Researcher: The surface this antibody Fv covers is a patch of helices and loops, rich in charged side chains, on a bacterial HigA family addiction module antidote protein.

The target is: MADRKVAEVFPPGDYIKEELEARGWTQIELAEILGRSPRMVNEIICAKRGITPDTAKGLGNAFGTGAQVWLNLESAYRLSRAHEQDESVARRARLYTKAP

The starting design is: VH: EVQLQQSGPELVQPGASVKISCKTSGYTFTDYYIHWVKQSHGKSLEWIGGILPGSDDTSYKQSFKDKATLTVDKSSSTAYMELNSLTSEDSAVYYCATEDFDYWGQGTLVTVSA VL: DILLTQSPAILSVSPGERVSFSCRASQSVSKFLHWFQQRINGSPRLLIEYATKLASGIPSRFSGSGSGTDFTLTINSVESEDIADYYCQQLLSDPLTFGSGTKLEIK

The two are predicted to dock like this:
């Protein structure tokens, strides 16, 4: 493999949209299924709001995927958006590491 | 167990401001909206707005946009509502509630005496 | 703004009777309607969420029905502790709105 590009990390809402499209469900219908407000569903889909464990359980049940995939997608997205760390954390940790 | 504990009654003069607190416990404060609701004497409930503590996102009923300011203190898991330029029309009980309205504070009576 | 009209303003019934509360929305709110109980000097208490789901800890004598614009809260056998005001609330769109309430009196 001469060249491999790191895939862009998409918000979990993009995957939720794909599941809705595959099933022919609207956001309103997903909100009814989840027993949650349309605001919550829309904000997750628009990446204005993260996925909590309770929401992940609901999505897992609605889509038959289990909850963990939604938490993994959320964690990956949050990690991709976090500020880069400078080396100071690693440098300070090395000060506490005993020499072999 | 989820609890919302509001600050005590306020007796204030017209034109003043008041800041009501809503201290939460028993759930992850930053994950869910906190709503504020007004109830005037013997009248129905009126939604003022809500705030999502994790992102500072707010939504207000239009009639309250210039009256109320919603803020949070994440370190103490406390939501606040400030009401400005008080008039007798602002005399009411004010409630905080969780996003799904399944938990409510005990209410804060604000009385604006003229 | 979505207007919720509750009728009647007052219901007066005897213990053990069945009572129904009406809430009508000015436009469809789908199933995004809650019902609350408020006793004198108390905070609102969620009874029914999303039109039909009994909230946690609420006795099974309470039930909700409806979708769209016409909603009903029912108590199938009224008890003296049910003396309260009852409110509906729509959660479809901002601003969130409440009905004017129905007072339940026990003879």
């Amino acid at each position: 493999m001469a060249d491999r590009k790191v895939a862009e990390v998409f918000p979990p809402g993009d995957y939720i949209k794909e599941e809705l499209e595959a099933r022919g469900w609207t956001q309103i219908e997903l909100a009814e299924i989840l027993g949650r407000s349309p605001r919550m569903v829309n904000e997750i889909i628009c990446a204005k709001r993260g996925i909590t464990p309770d929401t992940a359980k609901g999505l897992g049940n609605a889509f038959g995927t289990g909850a963990q995939v939604w938490l993994n997608l959320e964690s990956a997205y949050r990690l991709s958006r976090a500020h880069e760390q400078d080396e100071s954390v690693a440098r300070r940790a090395r000060l506490y590491t005993k020499a072999p | 167990e989820v609890q919302l504990q509001q600050s005590g009654p306020e007796l204030v003069q017209p034109g003043a401001s008041v800041k009501i607190s809503c201290k939460t416990s028993g759930y992850t404060f930053t994950d869910y909206y906190i709503h504020w609701v007004k109830q005037s004497h013997g009248k129905s409930l009126e939604w003022i707005g809500g705030i999502l503590p994790g992102s500072d996102d707010t939504s207000y009923k239009q009639s309250f946009k210039d009256k109320a300011t919603l803020t949070v203190d994440k370190s103490s898991s406390t939501a606040y509502m400030e009401l400005n330029s008080l008039t007798s029309e602002d005399s009411a009980v004010y409630y905080c509630a969780t996003e799904d309205f399944d938990y409510w504070g005990q209410g804060t009576l604000v009385t604006v005496s003229a | 703004d979505i207007l919720l009209t509750q009728s009647p303003a007052i219901l007066s019934v005897s213990p053990g009777e069945r009572v129904s509360f009406s809430c009508r929305a000015s436009q469809s709110v789908s199933k995004f309607l809650h019902w609350f109980q408020q006793r004198i000097n108390g905070s609102p208490r969620l009874l029914i969420e999303y039109a039909t789901k009994l909230a946690s800890g609420i006795p099974s004598r309470f039930s909700g029905s409806g979708s769209g614009t016409d909603f009903t809260l029912t108590i199938n056998s009224v008890e003296s502790e049910d003396i309260a005001d009852y409110y509906c609330q729509q959660l479809l769109s901002d601003p969130l709105t409440f009905g004017s309430g129905t007072k339940l009196e026990i003879k």

How do they meet?

Modeller: All structures and binding effects here are computed, not measured. H: and L: mark the binder's heavy and light chains, each numbered sequentially, and unprefixed residues are the target's. The heavy chain meets R39, E43, R49 and T52. The light chain covers A31, E32 and the stretch from G35 to R39.

Researcher: What does the first step, H:D31Y in CDR-H1, do?

Modeller: It is predicted to be damaging. Like the aspartate, the tyrosine rests on T52, and it adds hydrogen bonds to R78 and, through its backbone, R49. Meanwhile H:D57 comes close to the like-charged E43. The contacts don't clearly explain the loss.

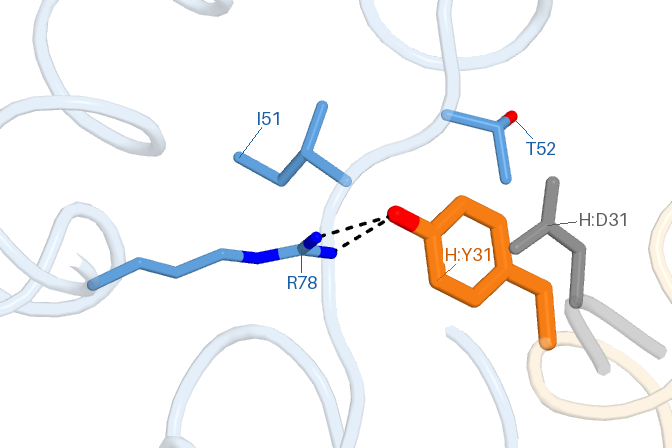
H:D31Y with I51, T52 and R78, showing the old side chain in gray, the new in orange and target residues in blue. Only one of the repeated predictions is pictured each time, with dashes for its possible hydrogen bonds; a bond that most other predictions lack is treated as absent in the text.

Researcher: And L:D94E, in CDR-L3?

Modeller: Predicted binding is weaker. Both acids form a salt bridge with R39, and glutamate also lies against it. The contacts offer no cause, though the longer side chain may cost more to hold still.

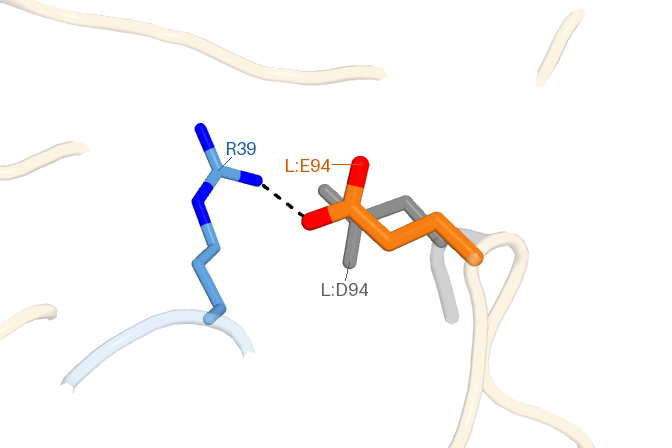
L:D94E beside R39.

Researcher: What about H:E99D, in CDR-H3?

Modeller: This is expected to enhance affinity, and it is carried forward. The salt bridge to R49 persists, while H:D57 gains one to K48 and approaches E43. H:Y33 loses touch with E43 and R49. The shorter acid may let the heavy chain settle differently.

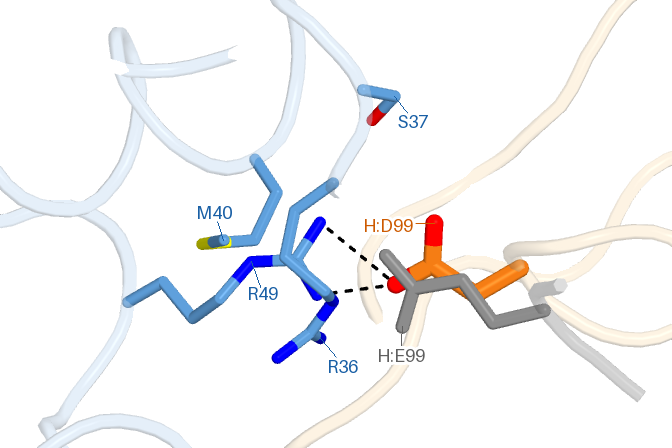
H:E99D with R36, S37, M40 and R49.

Researcher: How does L:F32H fare in CDR-L1?

Modeller: Predicted binding is far weaker. The phenylalanine lies against I28, A31, E32 and P38, and with histidine there is no reliable placement of the binder. A smaller, more polar ring probably suits this largely nonpolar spot poorly.

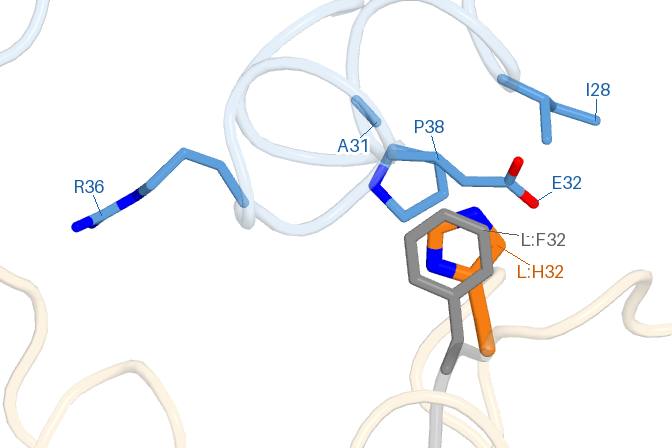
L:F32H with I28, A31, E32, R36 and P38.

Researcher: And L:Y50D, in CDR-L2?

Modeller: It is predicted to destabilize the complex greatly. The tyrosine covers G35, R36 and S37 and hydrogen-bonds to the S37 backbone. The variant's pose is uncertain, but aspartate presumably lacks the reach and flat surface to do this, even with an arginine nearby.

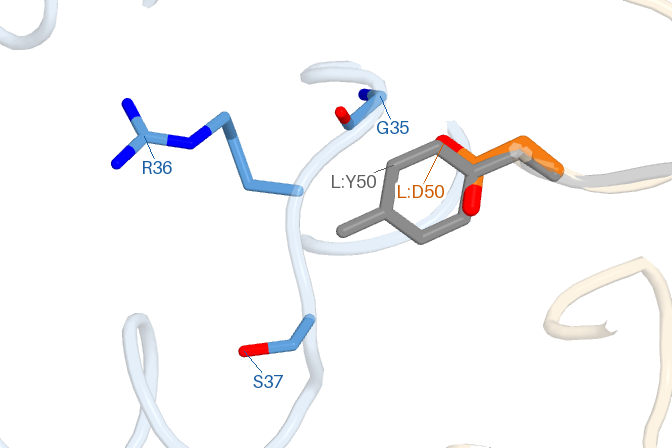
L:Y50D laid onto the earlier design's pose, with G35, R36 and S37.

Researcher: What happens with L:F32L?

Modeller: It is predicted to be very damaging, again with no dependable pose. Leucine is nonpolar, yet it does not replace the ring against I28, A31, E32 and P38. Taken with histidine, this suggests that phenylalanine's size and shape matter.

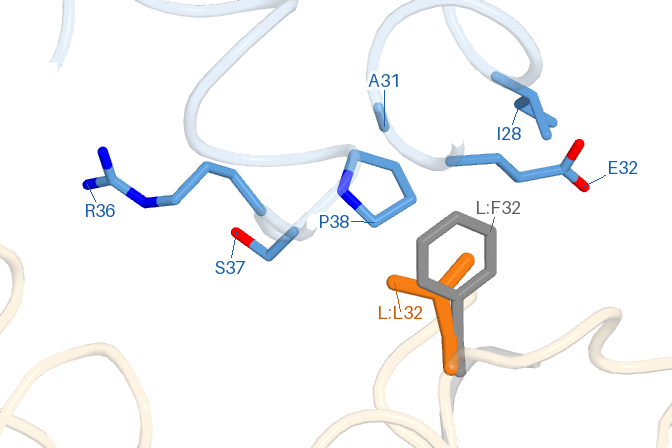
L:F32L laid onto the earlier design's pose, with I28, A31, E32, R36, S37 and P38.

Researcher: What about H:D57F, in CDR-H2?

Modeller: It is expected to reduce affinity sharply. Phenylalanine removes an acid near E43 but also the salt bridge to K48, which may matter more in this design. The new arrangement is too uncertain to confirm that.

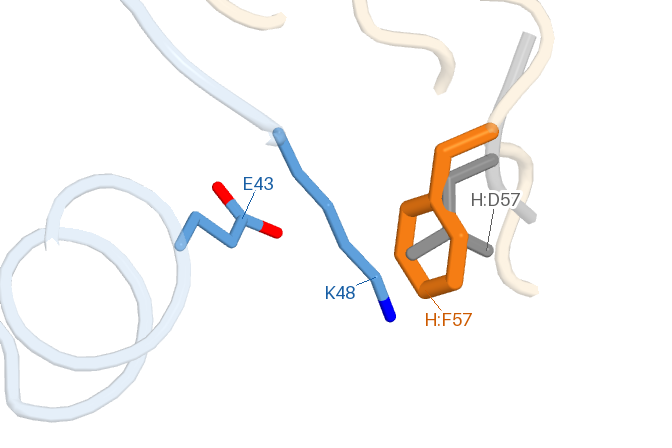
H:D57F with E43 and K48.

Researcher: And H:Y33E, in CDR-H1?

Modeller: Predicted binding is stronger, so it joins H:E99D in the best design so far. The tyrosine touches and hydrogen-bonds to R39, whereas glutamate forms salt bridges with both R39 and R49, which plausibly outweigh its closeness to E43. H:H35 and H:S59 now engage R39, and L:F32 reaches S37. H:D57 moves away from E43 and loses its K48 salt bridge, and the H:D31 backbone lets go of R49.

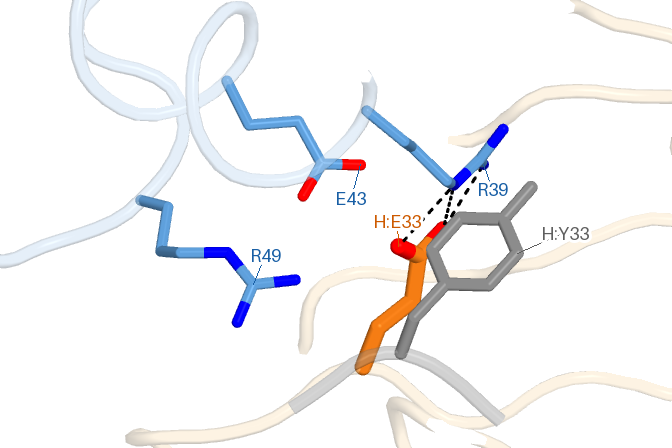
H:Y33E with R39, E43 and R49.

Researcher: What does H:S59T do in CDR-H2?

Modeller: It is predicted to be tolerated, without a gain, so serine stays. Either hydroxyl hydrogen-bonds to R39, and the extra methyl group seems to add nothing.

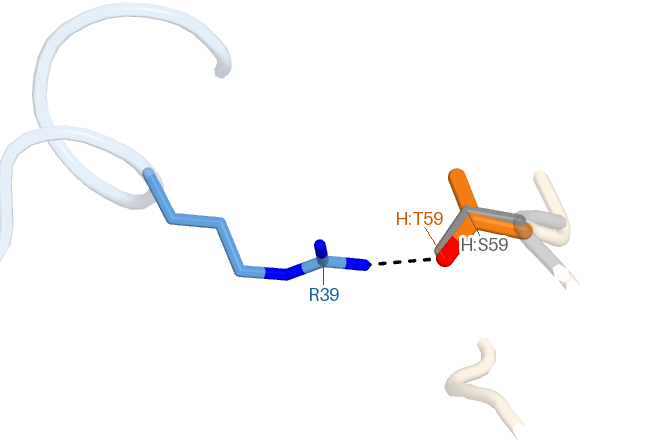
H:S59T beside R39.

Researcher: And H:Y32H, in CDR-H1?

Modeller: Predicted binding is about the same, and tyrosine is kept. It only grazes R49 and T52, and histidine just brushes R49. The H:D31 backbone regains its hydrogen bond to R49 while H:D100 loses a salt bridge to R36, changes that may offset each other.

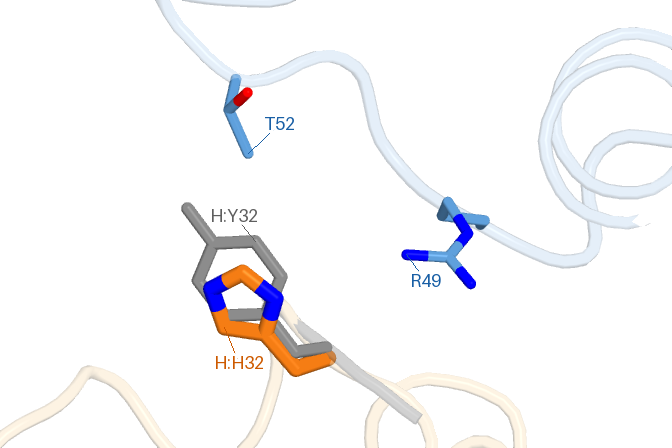
H:Y32H with R49 and T52.

Researcher: How about H:L52I, in CDR-H2?

Modeller: It is expected to leave affinity essentially unchanged, so leucine remains. Leucine nestles against E43, K48 and R49. Isoleucine keeps E43 and K48, and H:W47 comes to touch R39. A similarly sized aliphatic group apparently serves equally well.

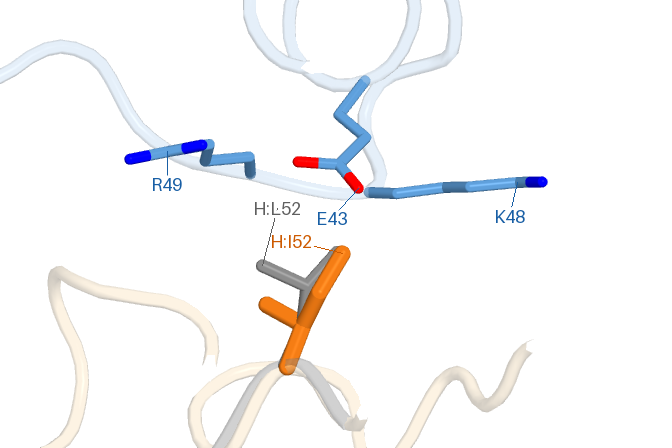
H:L52I with E43, K48 and R49.

Researcher: And H:L52Y?

Modeller: That is predicted to destabilize the complex substantially. Tyrosine keeps K48 and R49 and hydrogen-bonds to the G50 backbone, but it leaves E43, and H:S55 no longer lies against K48. The ring may be too bulky for a space that suits leucine or isoleucine.

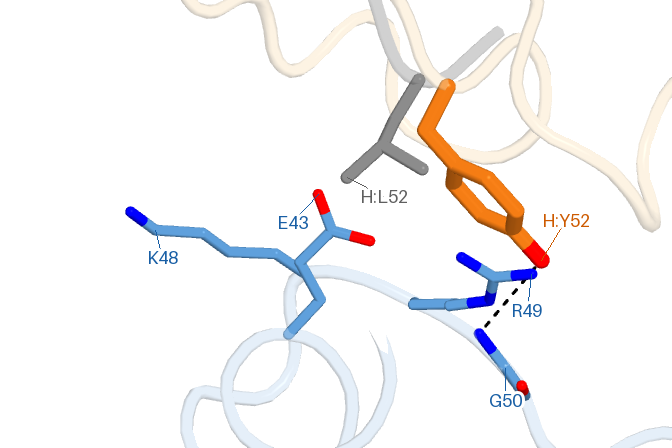
H:L52Y with E43, K48, R49 and G50.

Researcher: What about L:L92H, in CDR-L3?

Modeller: It is predicted to be tolerated but no better, and is not kept. Histidine touches I28 as leucine does, and H:W47 meets R39. This contact seems not to require a purely nonpolar side chain.

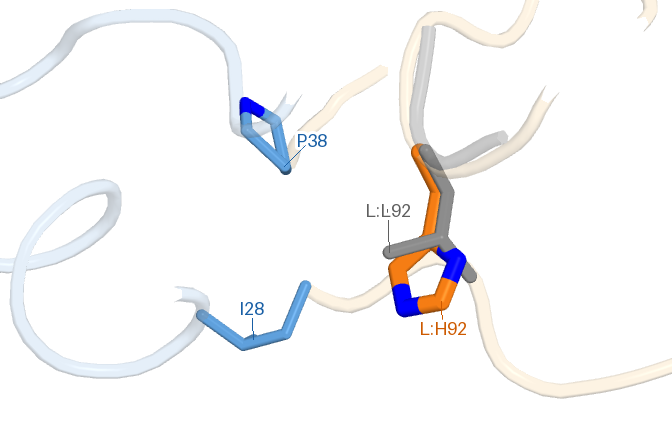
L:L92H with I28 and P38.

Researcher: And L:L92I?

Modeller: Predicted binding is again little changed, so leucine stays. Isoleucine also rests on I28, suggesting that exact shape matters little here.

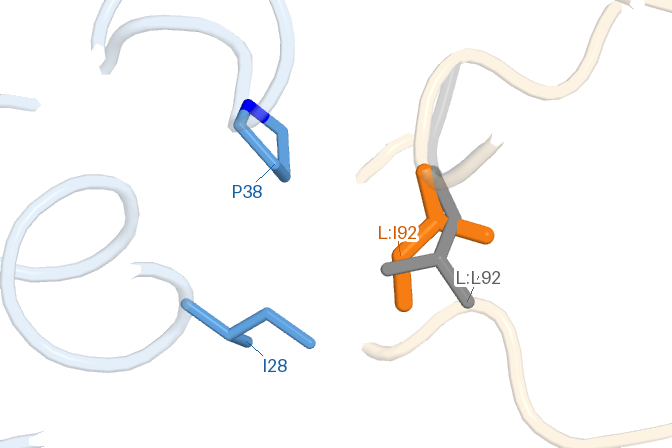
L:L92I with I28 and P38.

Researcher: What does H:D99Y do?

Modeller: It is predicted to be severely damaging. In the best design so far, the aspartate forms salt bridges with both R36 and R49. Tyrosine yields no trustworthy pose, probably because it puts an uncharged, bulky ring between these arginines.

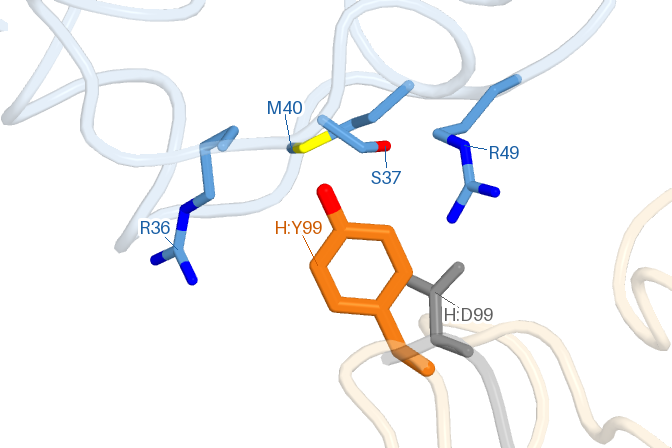
H:D99Y with R36, S37, M40 and R49.

Researcher: And H:D57W?

Modeller: It is predicted to be tolerated, with no advantage, so aspartate stays. The aspartate now simply touches K48. Tryptophan touches K48 and E43, and H:W47 contacts R39. The contrast with phenylalanine may arise because H:Y33E has already removed the K48 salt bridge, but both the side chain and the background differ.

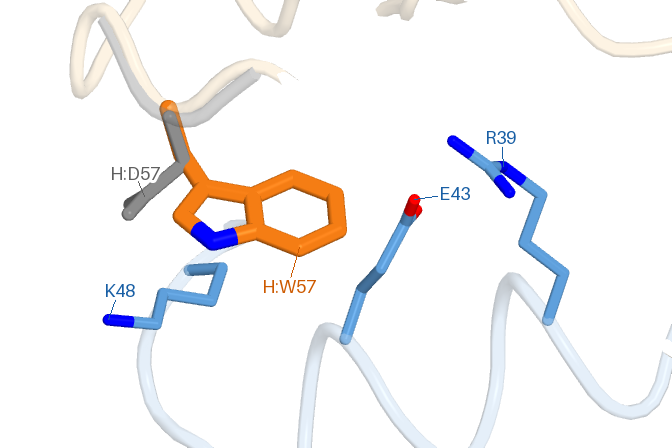
H:D57W with R39, E43 and K48.

Researcher: Which design is best overall?

Modeller: The one carrying H:E99D and H:Y33E. Its predicted binding is far stronger than the starting design's, with moderate confidence in the interface.

Its sequence is: VH: EVQLQQSGPELVQPGASVKISCKTSGYTFTDYEIHWVKQSHGKSLEWIGGILPGSDDTSYKQSFKDKATLTVDKSSSTAYMELNSLTSEDSAVYYCATDDFDYWGQGTLVTVSA VL: DILLTQSPAILSVSPGERVSFSCRASQSVSKFLHWFQQRINGSPRLLIEYATKLASGIPSRFSGSGSGTDFTLTINSVESEDIADYYCQQLLSDPLTFGSGTKLEIK

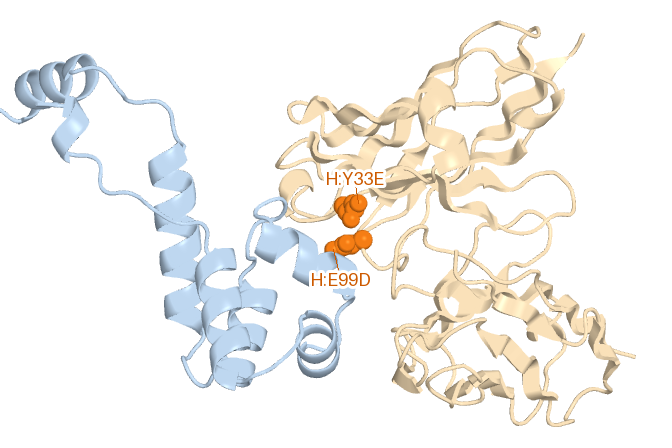
The whole final complex, with the target pale blue, the binder pale orange and the side chains that differ from the start as orange spheres.

Researcher: So what does this target want from a binder?

Modeller: The predictions favor acids facing R36, R39 and R49: glutamate at H:33, and aspartate over glutamate at H:99 and L:94. H:D100 also pairs with R36, though no mutation tests it. Beside this charged network, they favor phenylalanine at L:32 against A31, E32 and P38, tyrosine at L:50 along the G35 to S37 loop, and leucine or isoleucine at H:52 against K48.

Serine or threonine suits H:59, while H:32 and L:92 accept the alternatives tried, and H:57 may depend on its surroundings. The predictions argue against smaller replacements for the aromatics at L:32 and L:50, and against tyrosine at H:31, H:52 or H:99, even where it adds hydrogen bonds.